# Reshaping an antibody Fv against a Rhodoluna VapC toxin

The target, a VapC family toxin of a type II toxin-antitoxin system from Rhodoluna: MARLVIDTSVLISIARQQIDIEKVVSPSDDLLLPTVVIAEFLTGIELMKSAKSKIRQIQFLTHFKALAEVLEFTESEARAFAVLEASAVRAGTPMSEFDLVIAAHATVESALLLTSDKKSRFAELPGVIARVV

The starting Fv: VH: DVQLQESGPSLVKPSQTLSLTCSVTGDFRTLFILSWIRKFPGNRLEYMGYVFLFKGIYYNPSLKSRISITRDTSKNQYYLDLNSVTTEDTATYYCANTYEGYWGQGTLVTVSA VL: DIVLTQSPATLSVTPGNSVSLSCRASQSVDVFLHWYQQKSHESPRLLIKYASFLESGIPSRFSGSGSGTDFTLSINSVETEDFGMYFCQQSDSTLYTFGGGTKLEIK

Structure prediction before any mutation:
């Protein structure tokens, strides 16, 4: 049983059937869904041209949110974010702010961060445990 | 293309458990939605429950105390168990992926002494 | 639970005439309302998804409209193959429900 924070790449890959969720999540695992990931997924929906495709993806997101625990960004995450961003700046390897928000959630929750981006640098952040799927 | 096939007994005695299998062929990946739906004599449809991404299980409240839906990944199968059946459970049972619009052919289950 | 009320329960029509079937939801289901046809001894067949999107292979004489609580399935110039049961189904909540159905029969 694990607590799993998923990033936007994983959510998109599941929605598009580019990864098999059963190979990356066990039935007893808790799925944790940061609101910034929801924001990025919704941005992708807004950019779609097909009305049918938008509705289909909204239905997927509604079910996925019911399956997962939605994580809101609070002062705890803001404090974790500051530590992580400062670490990345000092290392000369800045990361996107959305990625740092996701990583902050992972540290606050003591959760494993799942990403499908093989070029991601989450594991370079202090206290972040990441798995590329 | 994905194909769905129901299998199980056609006759079940009252008070027993009705157990059905839905076999999925044509794709080994987890379906977004796998549903169990039944049609009663008189052409009424009832949505019994479904599984979203093997983890999210949702049951019709009228059946919640008696129904169980499970998945076996290795066989790519889904199972329906309905406990303590009565003659009112006589129906044609379907498995379906209502997200994509795939339906099995259905299997008639009669509950009688 | 979201209750879907279909009317009429039975609709008798002469082939060539047009009909409309109603589905009313007890609360808003937005556009997450779908229409199925079921003929005797067959599995349900999806006709319309998300209130108004005609599924591939379904004749263009079928159309759907509505959002929120009131939905309509229209059949323009009914053909003999169209007789059977019609059901609406909602997927707005995590508890999906069917309407009671409308039987379309020859007059």
């Amino acid at each position: 049983m694990a607590r799993l924070v998923i990033d936007t790449s994983v959510l998109i890959s599941i929605a598009r059937q580019q990864i098999d969720i059963e190979k990356v999540v066990s039935p007893s695992d808790d799925l944790l869904l940061p609101t910034v990931v929801i924001a990025e997924f919704l941005t992708g929906i807004e950019l779609m041209k097909s009305a049918k495709s938008k509705i289909r993806q909204i239905q997927f997101l509604t079910h996925f949110k019911a399956l997962a625990e939605v994580l809101e960004f609070t002062e705890s995450e803001a404090r974790a974010f500051a530590v992580l961003e400062a670490s990345a700046v000092r290392a000369g390897t800045p990361m996107s702010e959305f990625d740092l928000v996701i990583a902050a959630h992972a540290t606050v929750e003591s959760a494993l961060l799942l990403t499908s981006d093989k070029k991601s640098r989450f594991a370079e952040l202090p206290g972040v445990i990441a798995r590329v799927v | 293309d994905v194909q769905l096939q129901e299998s199980g007994p056609s006759l079940v005695k009252p008070s027993q458990t009705l157990s059905l299998t839905c076999s999925v062929t044509g794709d080994f990946r987890t379906l977004f939605i796998l549903s169990w739906i039944r049609k009663f004599p008189g052409n009424r449809l009832e949505y019994m429950g479904y599984v979203f991404l093997f983890k999210g299980i949702y049951y019709n409240p009228s059946l919640k105390s008696r129904i169980s839906i499970t998945r076996d990944t290795s066989k790519n199968q889904y199972y329906l168990d309905l406990n303590s059946v009565t003659t009112e459970d006589t129906a044609t049972y379907y498995c379906a992926n209502t997200y994509e619009g795939y339906w099995g052919q259905g299997t008639l289950v009669t509950v009688s002494a | 639970d979201i209750v879907l009320t279909q009317s009429p329960a039975t609709l008798s029509v002469t082939p060539g005439n047009s009909v409309s079937l109603s589905c009313r939801a007890s609360q808003s289901v937005d556009v997450f309302l779908h229409w199925y046809q079921q003929k005797s001894h067959e599995s349900p067949r999806l006709l319309i998804k998300y209130a108004s999107f005609l599924e591939s292979g379904i004749p263009s004489r079928f159309s759907g409209s509505g959002s929120g609580t009131d939905f309509t399935l229209s059949i323009n110039s009914v053909e003999t193959e169209d007789f059977g049961m019609y059901f609406c189904q909602q997927s707005d909540s995590t508890l999906y429900t069917f309407g009671g159905g409308t039987k379309l029969e020859i007059k």

The site centres on a target helix running from A51 to L67, with a neighbouring stretch from I14 to L31. Binder residues are marked VH or VL, unmarked residues belong to the target, and numbering is sequential along each chain. All structures and outcomes here are computed, and none has been tested by experiment. Each round modifies the best design so far, called the parent, and is compared with it.

## VH E100D + VL S93G

VH E100, in CDR-H3, forms a salt bridge with R56, while VL S93, in CDR-L3, has no steady contact. Is the variant with both replacements predicted to be the better binder?

Result: Yes, predicted better, and it becomes the parent. VH D100 keeps the salt bridge, and VL G93 stays clear of the target. A shorter acid may hold R56 with less flexibility, or glycine may relax its loop, but the contacts do not explain the gain.

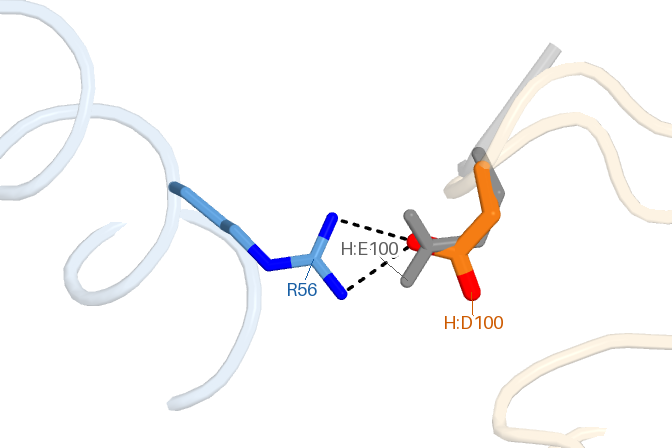
VH E100D beside R56, with the old side chain gray, the new one orange and target residues blue. Only one of the repeated predictions is pictured each time, with dashes for its possible hydrogen bonds; the discussion ignores those that don't recur across predictions.

## VH Y99W

VH Y99, in CDR-H3, makes a backbone hydrogen bond with R56, rests against Q59 and hydrogen-bonds to H63. If we introduce tryptophan, should we expect the binder to improve?

Result: Yes, improvement is expected, and VH W99 is carried forward. It keeps the R56 bond and lies against Q59, F60 and H63. Broader aromatic coverage of the helix probably outweighs the lost hydrogen bond to H63.

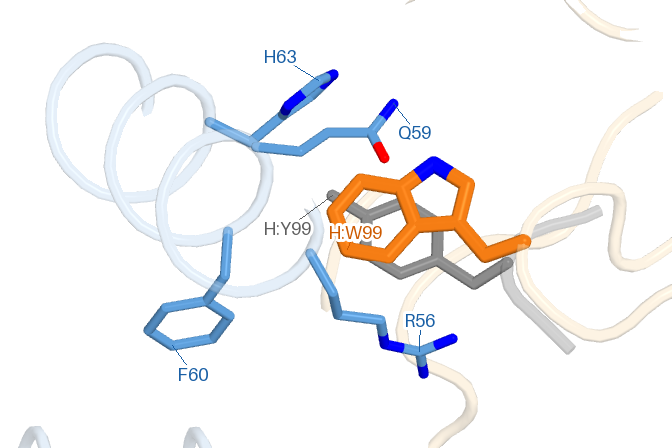
VH Y99W with R56, Q59, F60 and H63.

## VH T30I + VH G56L

VH T30, in CDR-H1, hydrogen-bonds to D20 and E22 and contacts I21. VH G56, in CDR-H2, only grazes L67. Should I expect these replacements to boost binding?

Result: No, expect no change; the parent stays. VH I30 touches D20 but has no hydroxyl to offer the acids, while VH L56 settles against A66 and L67. A polar loss and a hydrophobic gain may cancel.

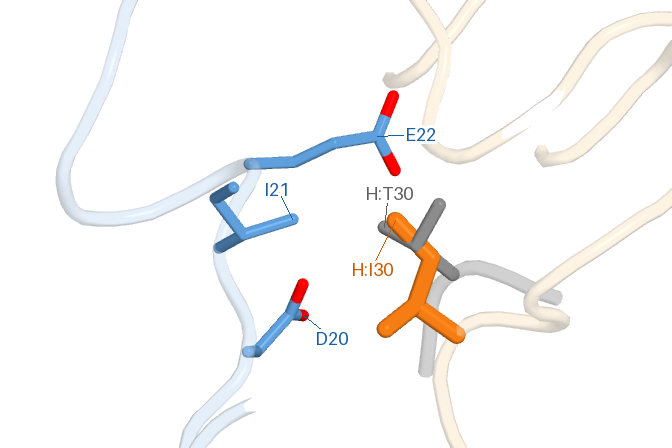
VH T30I with D20, I21 and E22.

## VH F52L

VH F52, in CDR-H2, nestles among F60, H63, F64 and L67. How does leucine here affect the thermodynamic favourability of binding?

Result: It is predicted to go down, so the replacement is dropped. VH L52 reaches H63 and L67 but neither target phenylalanine, and nearby VH Y50 loses its hold on H63. Leucine seems too small for this aromatic patch.

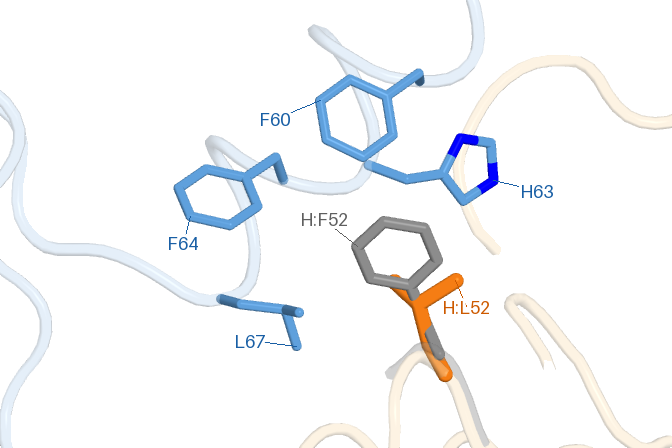
VH F52L with F60, H63, F64 and L67.

## VH R29E

VH R29, in CDR-H1, hydrogen-bonds to the backbone of Q17. Does reversing its charge cost us anything in binding?

Result: No cost is predicted, and with no gain either, the parent stays. VH E29 loses the bond and only brushes Q17, suggesting that this contact contributes little.

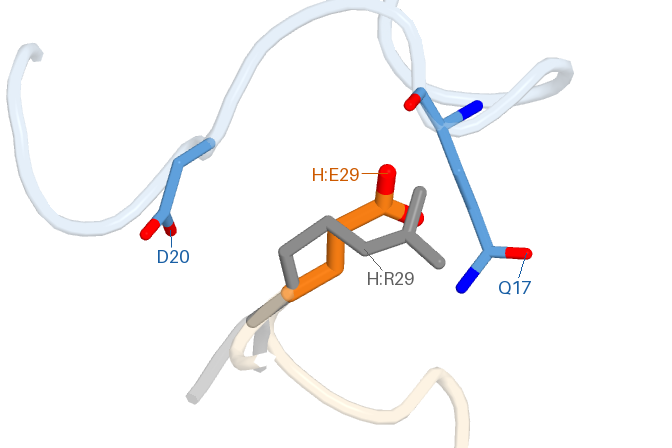
VH R29E near Q17 and D20.

## VH R29H + VH W99M

VH R29 bonds to the Q17 backbone, and VH W99 spans R56, Q59, F60 and H63. Are these replacements tolerated without loss of affinity?

Result: No, predicted affinity falls, and the pair is discarded. VH H29 leans on Q17, while VH M99 contacts R56 and Q59 but misses F60 and H63. Since VH position 29 accepts even a charge reversal, losing the broad indole ring is the likelier cause.

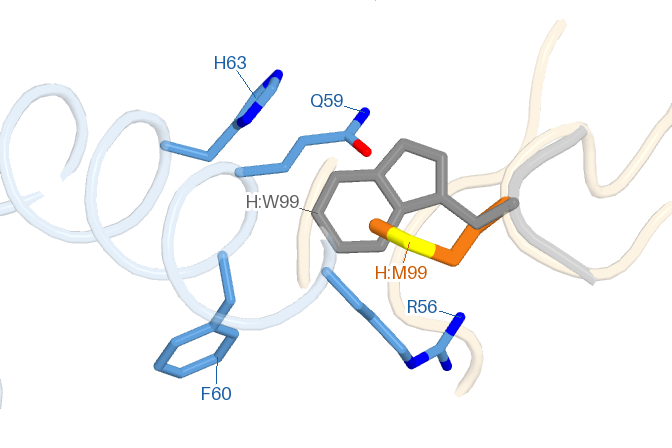
VH W99M with R56, Q59, F60 and H63.

## VH F28M + VL Y96W

VH F28, in CDR-H1, skims D20. VL Y96, in CDR-L3, both touches and hydrogen-bonds to H63. Is this variant predicted to be the better binder?

Result: No, predicted comparable, so it is not kept. VH M28 remains marginal, and VL W96 touches H63 without the bond. VH R29 and VH T30 also lose hydrogen bonds, hinting that these polar contacts are dispensable.

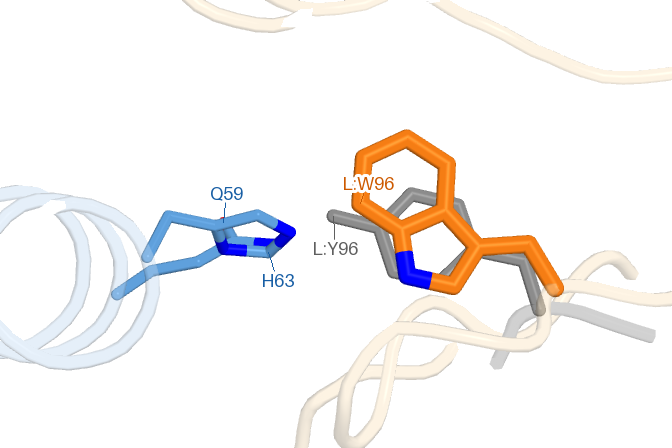
VL Y96W near Q59 and H63.

## VH F28S + VH T30P

VH F28 hardly reaches D20, whereas VH T30 bonds to D20 and E22. If we introduce serine and proline, should we expect improvement?

Result: No, expect no meaningful change; the parent stands. VH S28 has no lasting contact, and VH P30 simply rests on D20. This part of CDR-H1 appears permissive, perhaps because water readily satisfies the target's acids.

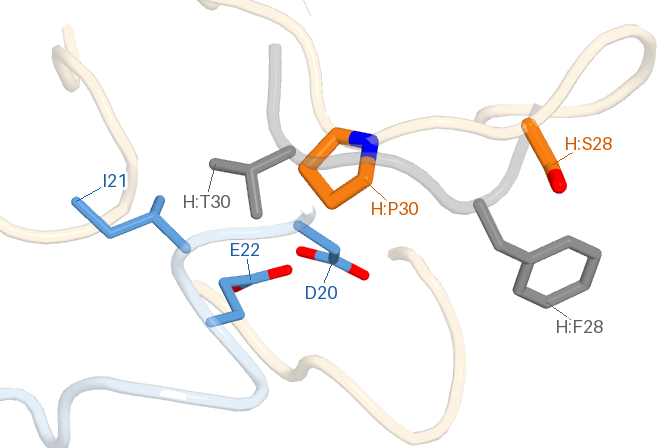
VH T30P and VH F28S near D20, I21 and E22.

## VL V31D + VL Y96L

VL V31, in CDR-L1, sits against I55, and VL Y96 engages H63. Should I expect this pair to boost binding?

Result: No, expect a decline, and neither is retained. VL D31 scarcely meets I55, and VL L96 loses steady contact with the target. A charge beside hydrophobic I55 is plausibly unfavourable, though either replacement could be responsible.

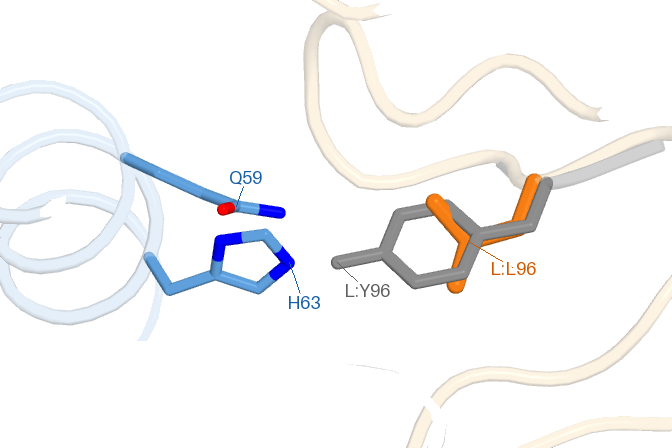
VL Y96L near Q59 and H63.

## VH F52I

VH F52 lies against F60, H63, F64 and L67. What does isoleucine do to the favourability of binding?

Result: It goes down in the prediction, so phenylalanine stays. Like leucine, VH I52 keeps H63 and L67 but loses F60 and F64. Hydrophobicity alone appears insufficient without the ring's reach and flat shape.

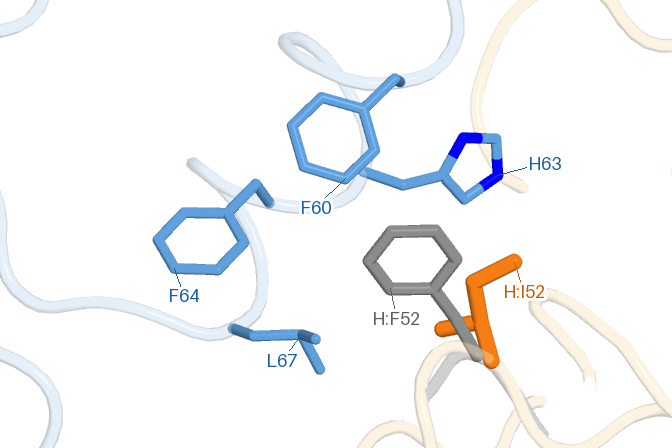
VH F52I with F60, H63, F64 and L67.

## VH L53G + VH F54W

In CDR-H2, VH L53 contacts I21 and F64, and VH F54 covers I21, E22, V25, S26 and P27. Does replacing both cost us any binding?

Result: Yes, predicted binding weakens, and the parent is kept. VH G53 makes only glancing contact. VH W54 retains I21 and V25 but shifts toward L31, F64, L67 and A68. It may move into the space leucine vacates, at the expense of the original ring's contacts.

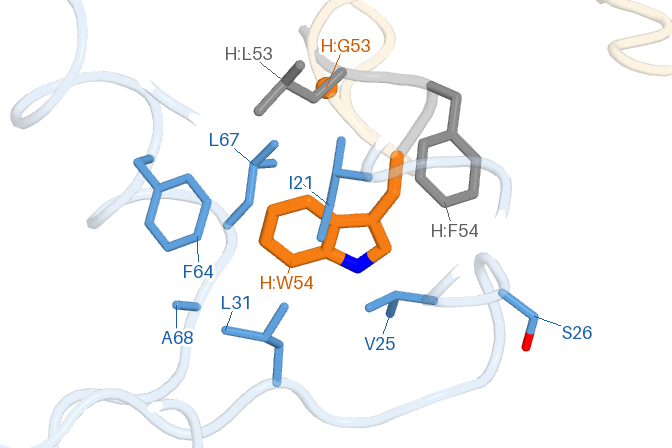
VH F54W and VH L53G with I21, V25, S26, L31, F64, L67 and A68.

## VH F32L + VH Y50K

VH F32, in CDR-H1, contacts A15, Q17, R56 and F60. VH Y50, in CDR-H2, lies against H63 and hydrogen-bonds to it. Are these replacements tolerated without loss of affinity?

Result: No, affinity is expected to drop, so both are set aside. VH L32 keeps only Q17 and F60, and VH K50 hardly reaches H63. Either lost ring could account for the decline.

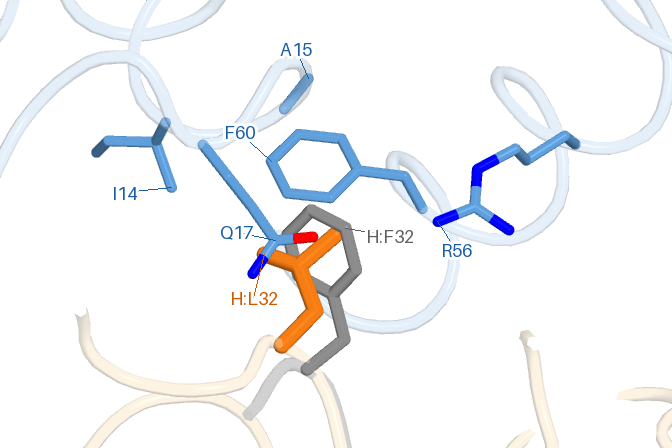
VH F32L with I14, A15, Q17, R56 and F60.

## VH Y50W + VL Y50A

VH Y50 bonds to H63. VL Y50, in CDR-L2, lies along K52, I55 and R56 and hydrogen-bonds to Q59. Is the double variant predicted to bind better?

Result: No, predicted worse; the parent stays. VH W50 touches H63 without bonding, and VL A50 retains only I55. Stripping the VL ring from the helix looks like the greater loss, although the two effects are not separated.

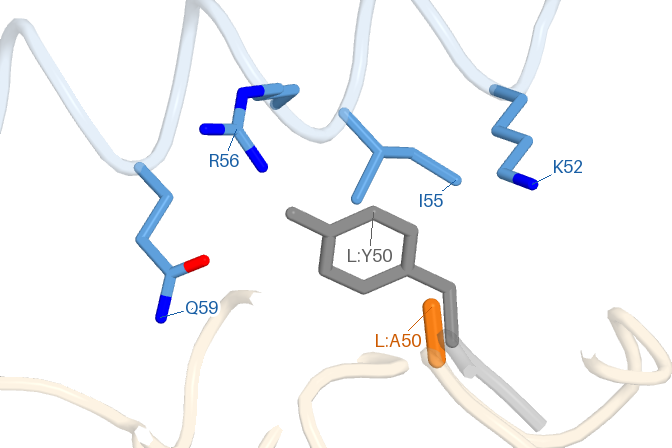
VL Y50A with K52, I55, R56 and Q59.

## VL T94I + VL Y96T

In CDR-L3, VL T94 just brushes H63 and A66, while VL Y96 bonds to H63. If we introduce both replacements, should we expect improvement?

Result: No, expect about the same binding, so neither is carried forward. VL I94 sits against H63 and A66, while VL T96 loses contact. The new packing may compensate, or the tyrosine may matter little.

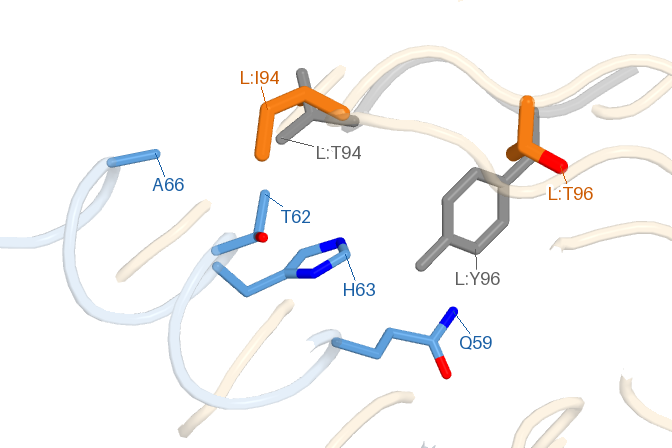
VL T94I and VL Y96T with Q59, T62, H63 and A66.

## VH F52L + VH F54M

VH F52 occupies the patch around F60 and F64, and VH F54 covers I21, E22 and V25 to P27. Should I expect this pair to boost binding?

Result: No, expect a large decline; the pair is dropped. VH L52 again misses F60 and F64, VH Y50 releases H63, and VH M54 loses I21. The fall exceeds that of VH F52L alone, suggesting that the ring of VH F54 also matters.

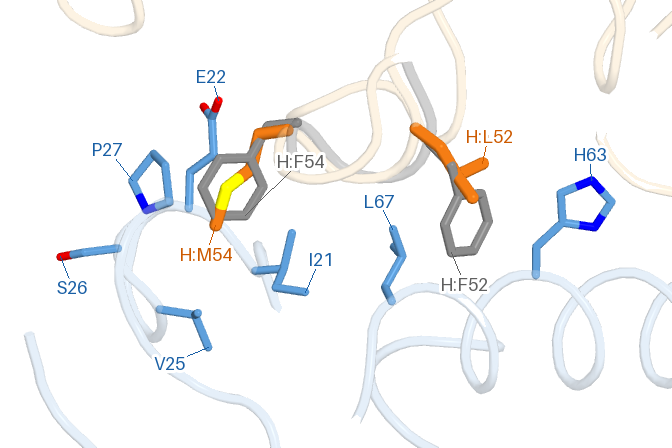
VH F54M and VH F52L with I21, E22, V25, S26, P27, H63 and L67.

## VH R29S

VH R29 reaches the backbone of Q17. How does serine affect the favourability of binding?

Result: It is essentially unaffected in the prediction, and the parent stays. VH S29 only skims Q17 and D20. As with glutamate, the arginine's hydrogen bond seems expendable.

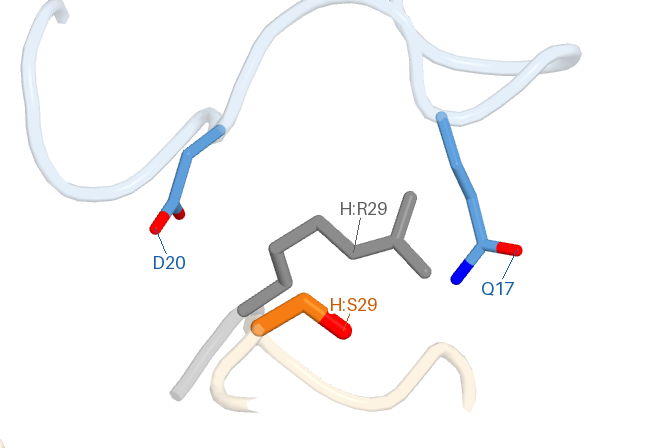
VH R29S near Q17 and D20.

## VH G56L + VL T94L

VH G56 makes faint contact with L67, as VL T94 does with H63 and A66. Do leucines at both positions cost us any binding?

Result: No, predicted binding improves, and this becomes the parent. VH L56 covers A66 and L67, and VL L94 meets H63 and A66. Together they probably bury more of the helix end, now without the hydrogen-bond losses that accompanied earlier enlargements at these positions. Neither is tested alone.

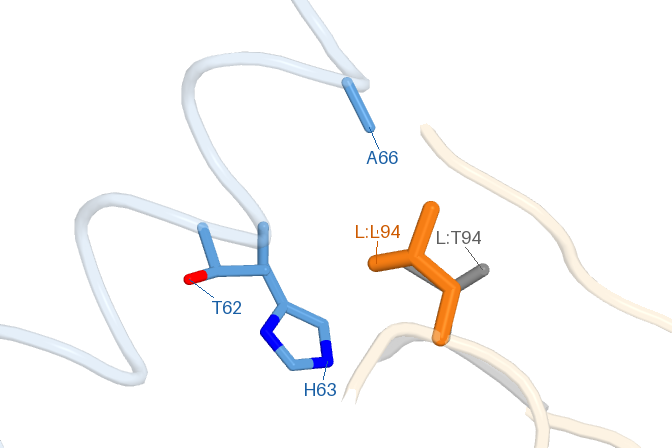
VL T94L with T62, H63 and A66.

## What this target wants from a binder

The best design carries VH G56L + VH Y99W + VH E100D + VL S93G + VL T94L and is predicted to bind far better than the start, with a confidently modelled interface.

Its sequence: VH: DVQLQESGPSLVKPSQTLSLTCSVTGDFRTLFILSWIRKFPGNRLEYMGYVFLFKLIYYNPSLKSRISITRDTSKNQYYLDLNSVTTEDTATYYCANTWDGYWGQGTLVTVSA VL: DIVLTQSPATLSVTPGNSVSLSCRASQSVDVFLHWYQQKSHESPRLLIKYASFLESGIPSRFSGSGSGTDFTLSINSVETEDFGMYFCQQSDGLLYTFGGGTKLEIK

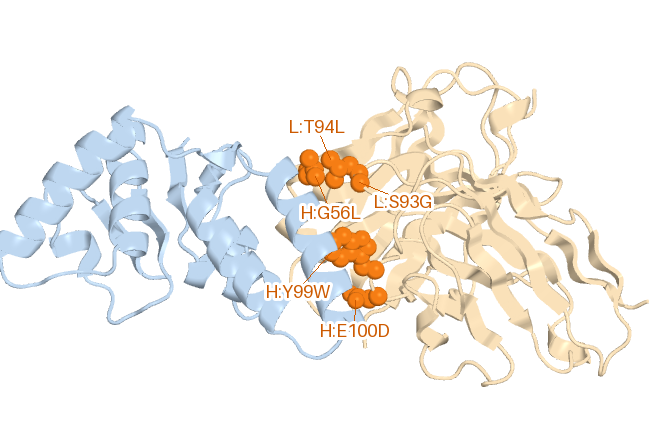
The whole final complex, with the target pale blue, the binder pale orange and side chains that differ from the start as orange spheres.

The predictions favor large aromatic side chains against the helix around F60, H63 and F64. The clearest evidence is for phenylalanine at VH 52 and tryptophan at VH 99. Paired replacements also support keeping VH F54 over I21 and V25 and, less directly, VH F32, VH L53, VH Y50, VL V31 and VL Y50.

Around this core, they favor leucines together at VH 56 and VL 94 to cover A66 and its neighbours. The best design pairs R56 with aspartate at VH 100, adopted alongside VL G93. Its salt bridges from VH R71 to E22 and from VL E55 to K52 go untested. VH positions 28 to 30 appear tolerant, but no replacement there brings a predicted gain.

The main thing to avoid, by these predictions, is trading the central rings for smaller aliphatic side chains. Placing a charge beside I55 or cutting back VH L53 or VL Y50 also looks risky.